# Reading a minibinder interface with pyridoxal phosphate homeostasis protein

An arginine sat in a loop of the target, between a helical face on one side and a partly hydrophobic pocket on the other. That target was pyridoxal phosphate homeostasis protein from Bacteroidota, and its partner was a 63-residue minibinder with three helices. All structures and binding effects described here were computed, not measured in a laboratory.

Target sequence: MESVQNIINLKKQVPDNVKIVAVSKTQPAEEILKVYGTGHKIFGENRVQELLFKKERLPSDIEWHFIGHLQTNKVRSLLPHVVMIHSADSYRLITVINREAEKLNLMVKCLIQFHIAREETKAGFSLDEAEAMLQSADFIKIKNIVFCGVMGMATLTDDMNMVRNEFRTLREYFTILRDKYFSRNPEFREISMGMSGDYAIAVEEGSTIIRVGTLIFGERKNQV

Starting binder sequence: SFLASLSPDNLIVYLEALEDFLERMKNAKSEEEKERAIKFFKKTVDLFKGDDPKKAEYYDKRY

The predicted pose of the binder on its target:
Amino acid sequence: MESVQNIINLKKQVPDNVKIVAVSKTQPAEEILKVYGTGHKIFGENRVQELLFKKERLPSDIEWHFIGHLQTNKVRSLLPHVVMIHSADSYRLITVINREAEKLNLMVKCLIQFHIAREETKAGFSLDEAEAMLQSADFIKIKNIVFCGVMGMATLTDDMNMVRNEFRTLREYFTILRDKYFSRNPEFREISMGMSGDYAIAVEEGSTIIRVGTLIFGERKNQV
Amino acid sequence: SFLASLSPDNLIVYLEALEDFLERMKNAKSEEEKERAIKFFKKTVDLFKGDDPKKAEYYDKRY
Repeated sequence: MESVQNIINLKKQVPDNVKIVAVSKTQPAEEILKVYGTGHKIFGENRVQELLFKKERLPSDIEWHFIGHLQTNKVRSLLPHVVMIHSADSYRLITVINREAEKLNLMVKCLIQFHIAREETKAGFSLDEAEAMLQSADFIKIKNIVFCGVMGMATLTDDMNMVRNEFRTLREYFTILRDKYFSRNPEFREISMGMSGDYAIAVEEGSTIIRVGTLIFGERKNQV
Repeated sequence: SFLASLSPDNLIVYLEALEDFLERMKNAKSEEEKERAIKFFKKTVDLFKGDDPKKAEYYDKRY
């Protein structure tokens, strides 16, 4: 089984303290179950509807992470089923997550997603935006989120020096936030960065969570 | 139509969800089991209808 051997090989290559989120988007439940059968329990999904469908069919001890665009109208449906949201990419989204978590009487683990790449996107905080949120008088009202660290995605490029510098920037942002705002919160410890093409560099730069899909499951399949 | 509005990735997952729903309906042994299957599938369909692949494009290209 190719996916089974791939996850086994990957675990030999990364330090034991680095968590692997197996990115399972578009993978059928049967392929996920093969990887699960190795003892690997951490999977990541980009879409709420896909996560919910898979959770219904797969073992209940799978730890589902949400790593894609989180539309605000899907937040309530997601929260009971997710272990961690990596893609909390704006203050508005964080406010929505907190409100829905409060209504559901849940504590929700989130990573603050930074924009570190060169691609133009509205997804992710700048350092100034993150500090403005954390200094806001209204931020004290965020009581249903456990902030567990940061997330970032590097530029899609062959320039690995650029990628390394971007990961290093995210590590610097993590340190600033930890020291200034989360020094009394031991849960704030994760740096989620590194994917199939750049995880080795991310690990060198201090990643604690990598998000790997194609290296585990092979190329994504376009079914007709 | 609804199916034509789905991204290729969403279509794959939707068809798997539909197949699962039809199997559960075929194998259901009580009205309670049927109602649970219908309720779950309706919620699933609503989430697919609300999906905006344009907003997700940045993430989809990276994963």

In the starting model, the arginine, target R47, met binder N10, D51 and D60. The binder's first helix ran past target F53, its second lay against target Q49 and K74, and its C-terminal end placed Y59 and Y63 in the pocket around target M153. Each design below was made from, and compared with, the best one so far, called the reference. All changes were in the binder.

## The central loop and the first helix

With D51→N, the complex was predicted to be looser than with the starting binder. In the loop after helix 2, D51 had formed salt bridges with target R47 and K74 and a hydrogen bond to target Q49. Asparagine has a similar shape but no charge, and the variant could not be placed reliably, suggesting that this basic patch needed an acidic partner.

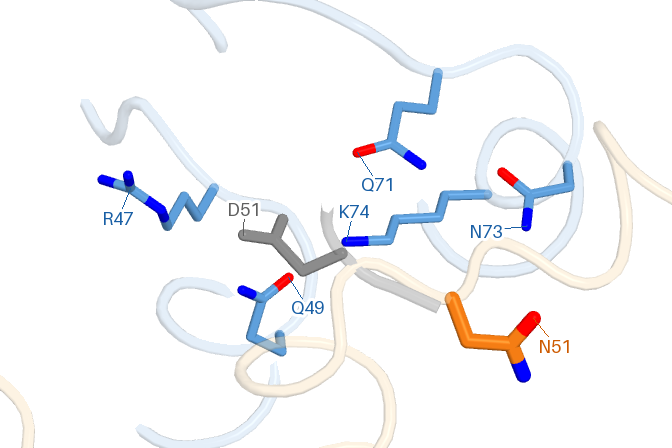
Binder D51→N is overlaid on the reference pose, with the old side chain in gray, the new one in orange, and target R47, Q49 and K74 among the residues in blue. Each close-up shows one of several predicted models, with close polar atoms joined by dashes; the discussion ignores those that don't recur across predictions.

E16→F + A56→H was a large predicted gain for binding and became the reference. On helix 1, glutamate had rested against target P28 and F53, and phenylalanine extended that coverage to T26 and Q27. On helix 3, histidine packed against target R47 and H69, which alanine had scarcely reached. Either change could have helped by filling space at the interface.

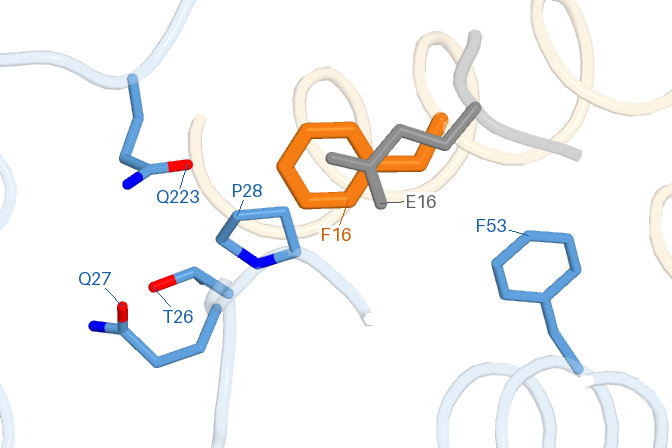
Binder E16→F is shown with target T26, Q27, P28 and F53.

A17→Q + G50→S seemed to leave modelled affinity intact, and the reference stood. Glutamine on helix 1 lay against target F53, as alanine had. Serine at the end of helix 2 kept the backbone hydrogen bond to target Q71 and added a bond to target N73. An exposed hydrogen bond often earns little, because it replaces one to water.

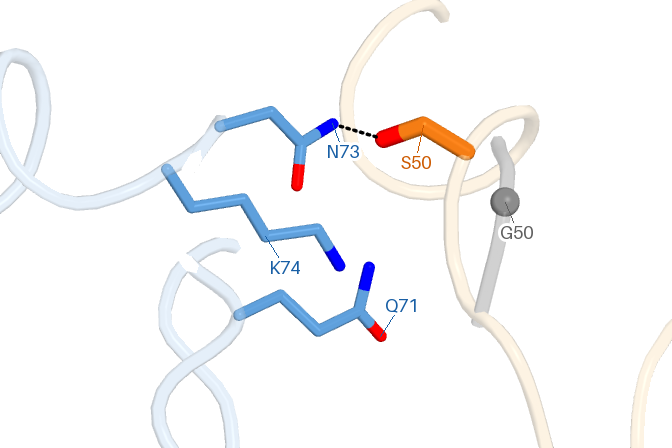
Binder G50→S is shown with target Q71, N73 and K74.

The F16→H variant was expected to keep about the affinity of the reference and was not carried forward. Histidine retained target P28 and F53 but let go of T26 and Q27. Those outer contacts therefore appeared dispensable, a reason not to credit phenylalanine alone for the earlier gain.

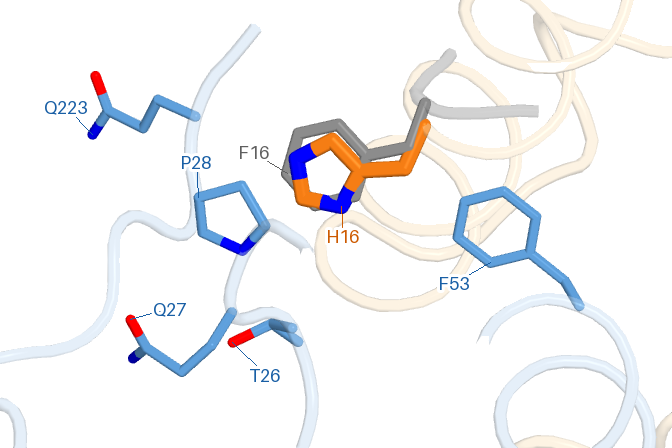
Binder F16→H is shown with target T26, Q27, P28 and F53.

## The pocket and its rim

Under F40→N + Y59→R + Y63→L, the computed interaction was disfavored. On helix 2, position 40 traded packing against target F53 and E56 for a hydrogen bond to E56. Arginine at 59 formed a salt bridge with target D89 but lost target S87. Leucine at 63 only grazed the target, whereas tyrosine had nestled among target V23, I67 and M195 and hydrogen-bonded to R211 and the I67 backbone. Lost aromatic packing was a plausible cause, though no single change was isolated.

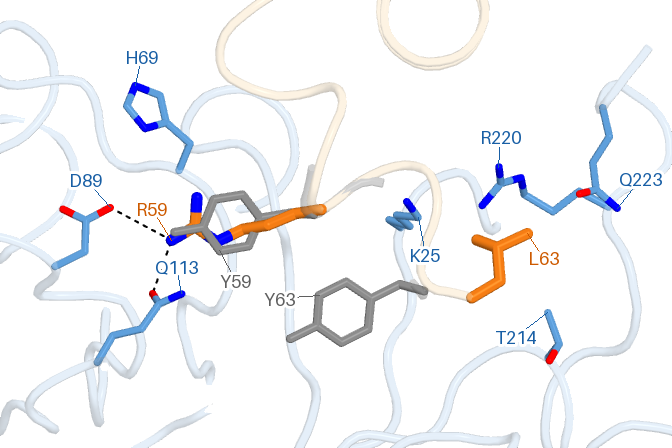
Binder Y59→R + Y63→L is shown with target K25, H69, D89, Q113, T214 and R220.

Calculations indicated that F48→L + D52→R + Y58→Q disfavored complex formation. Leucine still touched target Q49, and the loop arginine made closer contact with target Q71. On helix 3, however, glutamine met target A123 in place of the T121 and M153 that tyrosine had covered. Hydrogen bonds from binder D51 to target Q49 and from binder Y59 to target D89 also disappeared, so the cost may have been spread out.

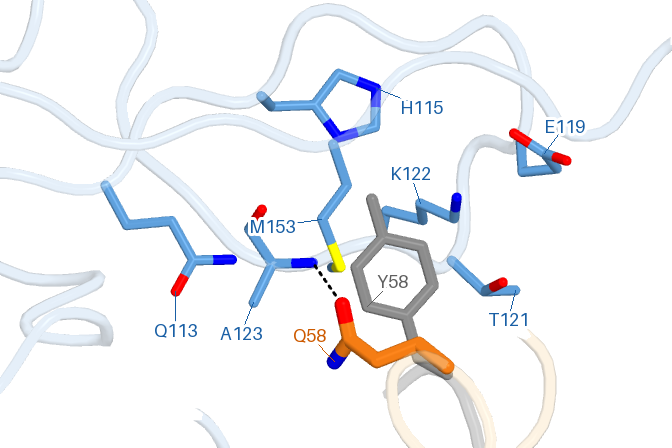
Binder Y58→Q is shown with target T121, A123 and M153.

## Along the binder's N-terminal stretch

With S7→D, the complex was predicted to be far tighter, and this design became the reference. Serine, in the loop before helix 1, had only brushed target R47, while aspartate formed a salt bridge with it. The gain came even though binder D9 lost a salt bridge to target R220 and binder D51 lost its hydrogen bond to target Q49. As a lone change, it was good evidence for placing another carboxylate beside that arginine.

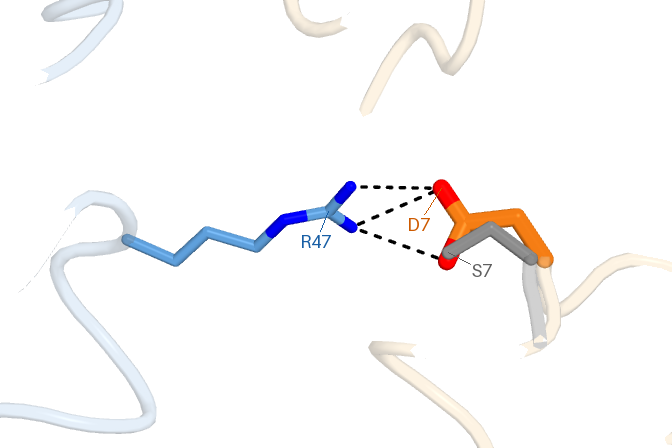
Binder S7→D is shown with target R47.

D20→L was a large predicted loss for binding. On helix 1, aspartate had lain against target F53 and R57 and formed a salt bridge with the latter. Leucine might suit a neighboring phenylalanine, but it cannot pair with a charge. No dependable binding arrangement emerged, possibly because that salt bridge had held the helix in place.

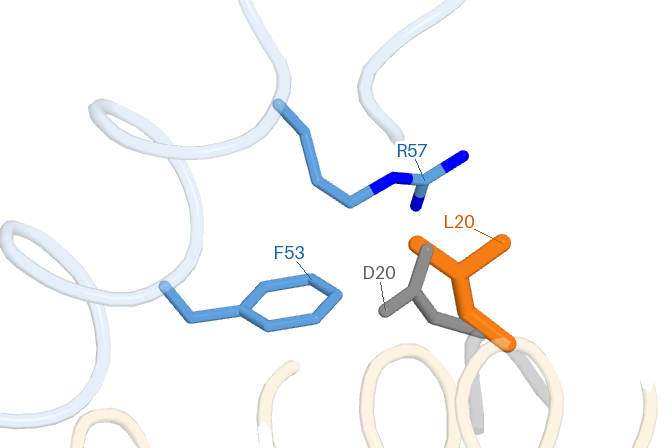
Binder D20→L is overlaid on the reference pose beside target F53 and R57.

D9→P + F16→E + F48→I seemed to enhance modelled affinity, and all three changes were carried forward. Proline gave up a salt bridge to target K25 but packed against target T26 and R47, near the start of helix 1, where its rigid ring is usually tolerated. Glutamate at 16 kept only target F53, and isoleucine at 48 preserved contact with target Q49. Nearby, binder L47 gained packing against target K74, and binder D51 gained hydrogen bonds to target Q49 and Q71. These adjustments may have outweighed the lost contacts.

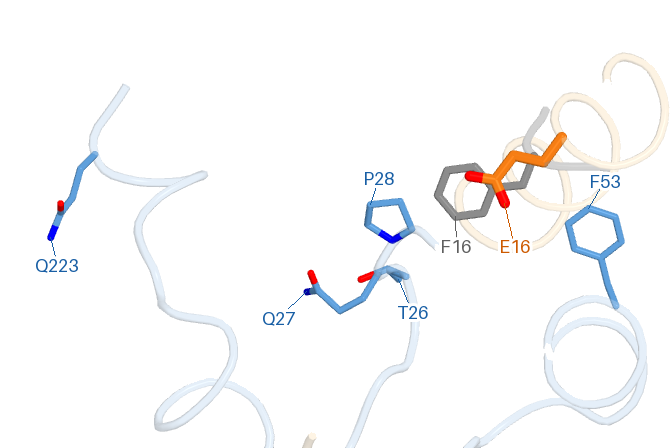
Binder F16→E is shown with target T26, Q27, P28 and F53.

The P9→D + N10→S + Y59→Q variant was expected to lose affinity. Aspartate at 9 formed a salt bridge with target R47, but the shorter serine at 10 kept only its bond to R47 and lost target Q49. Glutamine at 59 touched just target H69, abandoning the tyrosine's broad packing and its hydrogen bonds to target D89 and Q113. The new charge pair apparently could not make up the difference.

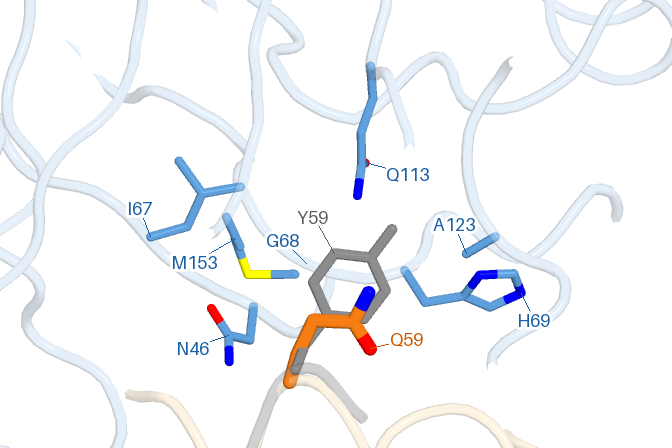
Binder Y59→Q is shown with target G68, H69, Q113, A123 and M153.

## The target's helical face and its neighbors

Under E16→D, the computed interaction was essentially unaffected, and the reference stayed. The shorter acid still reached target F53, so the extra length of glutamate seemed to contribute little.

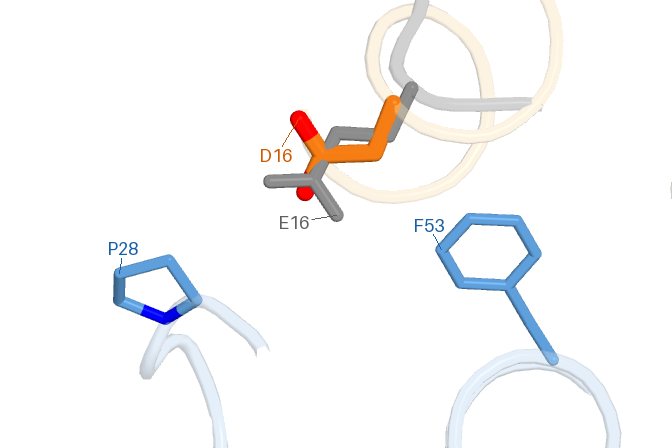
Binder E16→D is shown with target P28 and F53.

Calculations indicated that R24→M + L47→K strongly disfavored complex formation. Binder R24 on helix 1 had formed a salt bridge with target E56, while L47 on helix 2 had packed against target V48, Q49 and K74. The variant had no trustworthy pose. Methionine removed a charge partner, and lysine would have brought a positive charge near target K74, so either could have been responsible.

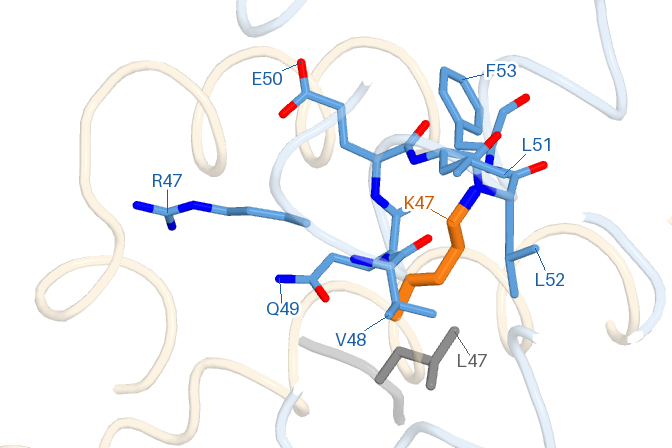
Binder L47→K is overlaid on the reference pose beside target V48, Q49 and L52.

With N10→Y + L47→H + Y58→A, the complex was predicted to be far looser. Its geometry was too uncertain to read, leaving only the old contacts as a guide. A bulky ring replaced the asparagine bonded to target R47 and Q49, a polar ring replaced the leucine against target V48 and K74, and alanine removed the ring covering target T121 and M153. All three binder helices were altered at once, so the blame could not be divided.

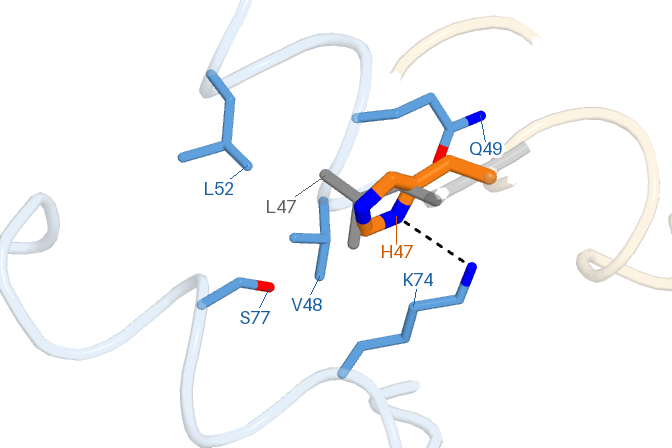
Binder L47→H is shown with target V48, Q49, L52, K74 and S77.

E16→K was predicted to be binding-neutral and was not kept. Lysine leaned against target F53 just as glutamate had. Since reversing the charge made little difference, position 16 probably had no important electrostatic role.

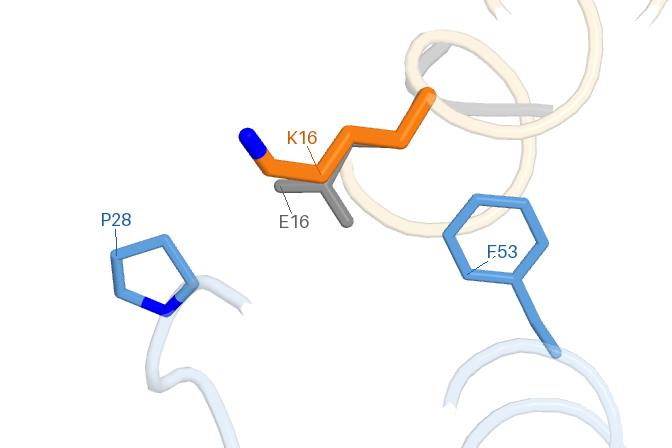
Binder E16→K is shown with target P28 and F53.

## The third helix and surrounding contacts

E16→P + R62→M + Y63→L seemed to diminish modelled affinity sharply. Binder R62 had paired with target E119 and packed against target M153 and M195, while Y63 had filled the adjoining pocket. Methionine could not supply the charge, nor leucine the ring and hydroxyl. Proline at 16, opposite target F53, also risked distorting the middle of helix 1. These remained inferences, since the model did not settle on a convincing complex.

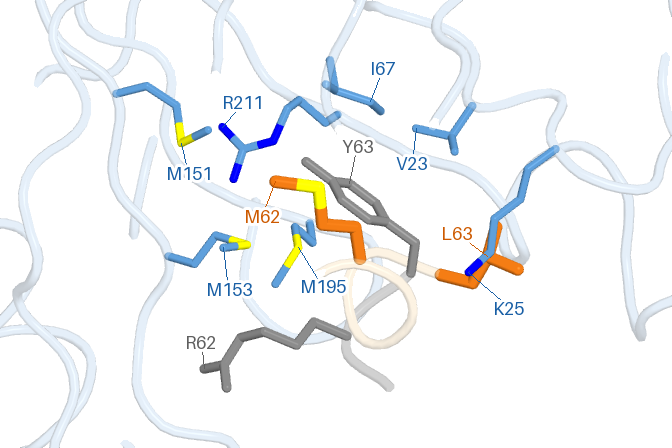
Binder R62→M + Y63→L is shown with target V23, I67, M153, M195 and R211.

The G50→T + K55→E variant was expected to keep roughly the affinity of the reference, which stayed in place. The backbone hydrogen bond at 50 moved from target N73 to Q71. Glutamate at 55 kept its packing against target H69 and added hydrogen bonds to H69 and Q71. Meanwhile, binder D51 and D60 lost bonds to target Q71 and N46, respectively, perhaps cancelling any benefit.

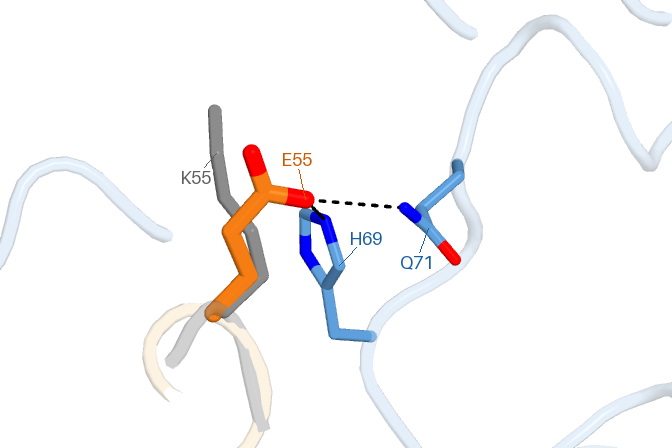
Binder K55→E is shown with target H69 and Q71.

Under E16→W + R62→K, the computed interaction was favored, and this design became the reference. Where glutamate had touched only target F53, tryptophan also spread over T26, Q27, P28, E50 and K54. Lysine at 62 kept the salt bridge to target E119 and the packing against M153, and exchanged contact with target M195 for a hydrogen bond to the A154 backbone. The broad indole ring was an appealing explanation, but neither change was tried alone.

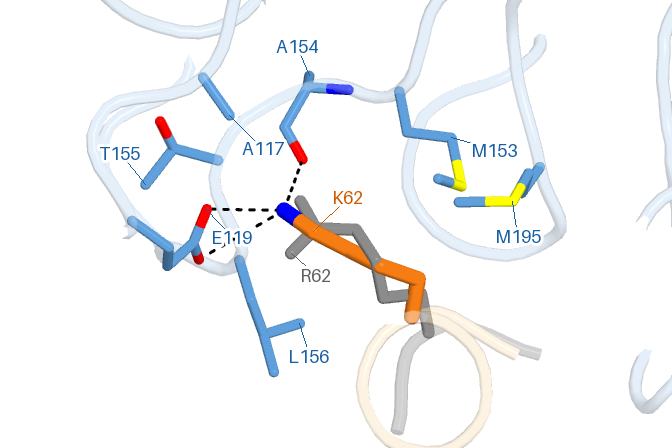
Binder R62→K is shown with target E119, M153, A154 and M195.

Calculations indicated that K43→R + D51→S + H56→Y disfavored complex formation. Arginine on helix 2 gained packing against target L52, and tyrosine at 56 hydrogen-bonded to target Q49 and K74 as well as Q71. Serine at 51 could still bond to target Q49 and K74, but the salt bridges to R47 and K74 were gone. Together with D51→N, this suggested that neutral hydrogen bonds were a poor substitute for the charge.

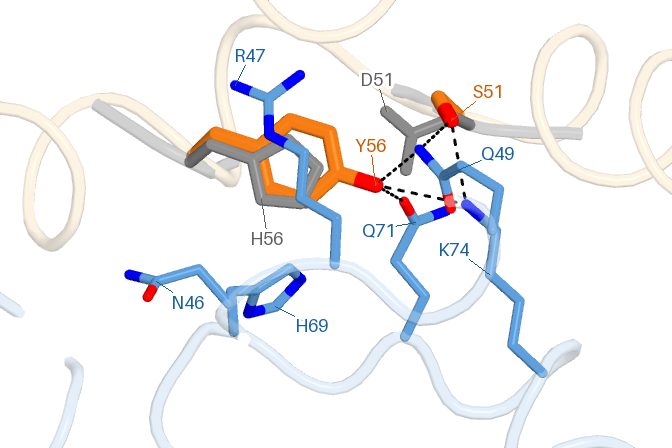
Binder D51→S + H56→Y is shown with target R47, Q49, H69, Q71 and K74.

## The whole interface

The best design overall differed from the start by S7→D + D9→P + E16→W + F48→I + A56→H + R62→K. It was predicted to bind far better than the starting binder, and its interface was modelled with confidence.

Final binder sequence: SFLASLDPPNLIVYLWALEDFLERMKNAKSEEEKERAIKFFKKTVDLIKGDDPKKHEYYDKKY

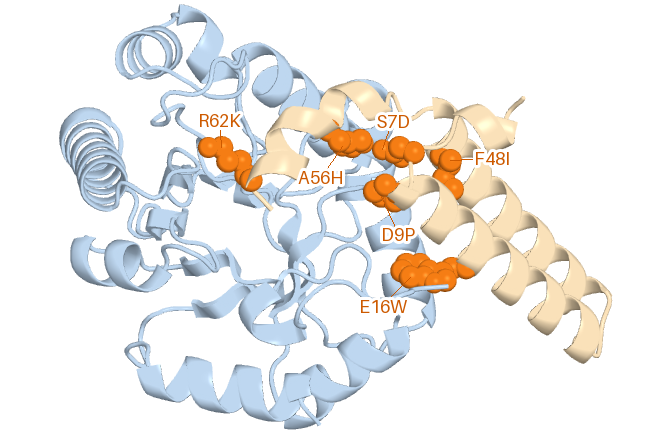
The final complex is shown with the target in pale blue, the binder in pale orange, and the side chains that differ from the start as orange spheres.

The predictions most clearly favored acidic side chains facing the target's basic ones: binder D7 at target R47, binder D51 between target R47 and K74, and binder D20 at target R57. Each was supported by a single change. Grouped changes argued less directly for keeping binder Y58, Y59 and Y63 in and around the pocket, a hydrophobic L47, a hydrogen-bonding N10, and positive charges at 24 and 62 opposite target E56 and E119.

Binder position 16, beside target F53, tolerated either charge and several rings, with tryptophan covering the most target residues. Like binder P9, I48, H56 and K62, that tryptophan belonged to an improved design without being tested separately. The predictions went against neutralizing binder D20 or D51, and against designs that replaced the pocket tyrosines with nonaromatic residues or put a polar or positive side chain at 47. Extra hydrogen bonds around target Q71 and N73 were not enough to improve predicted binding.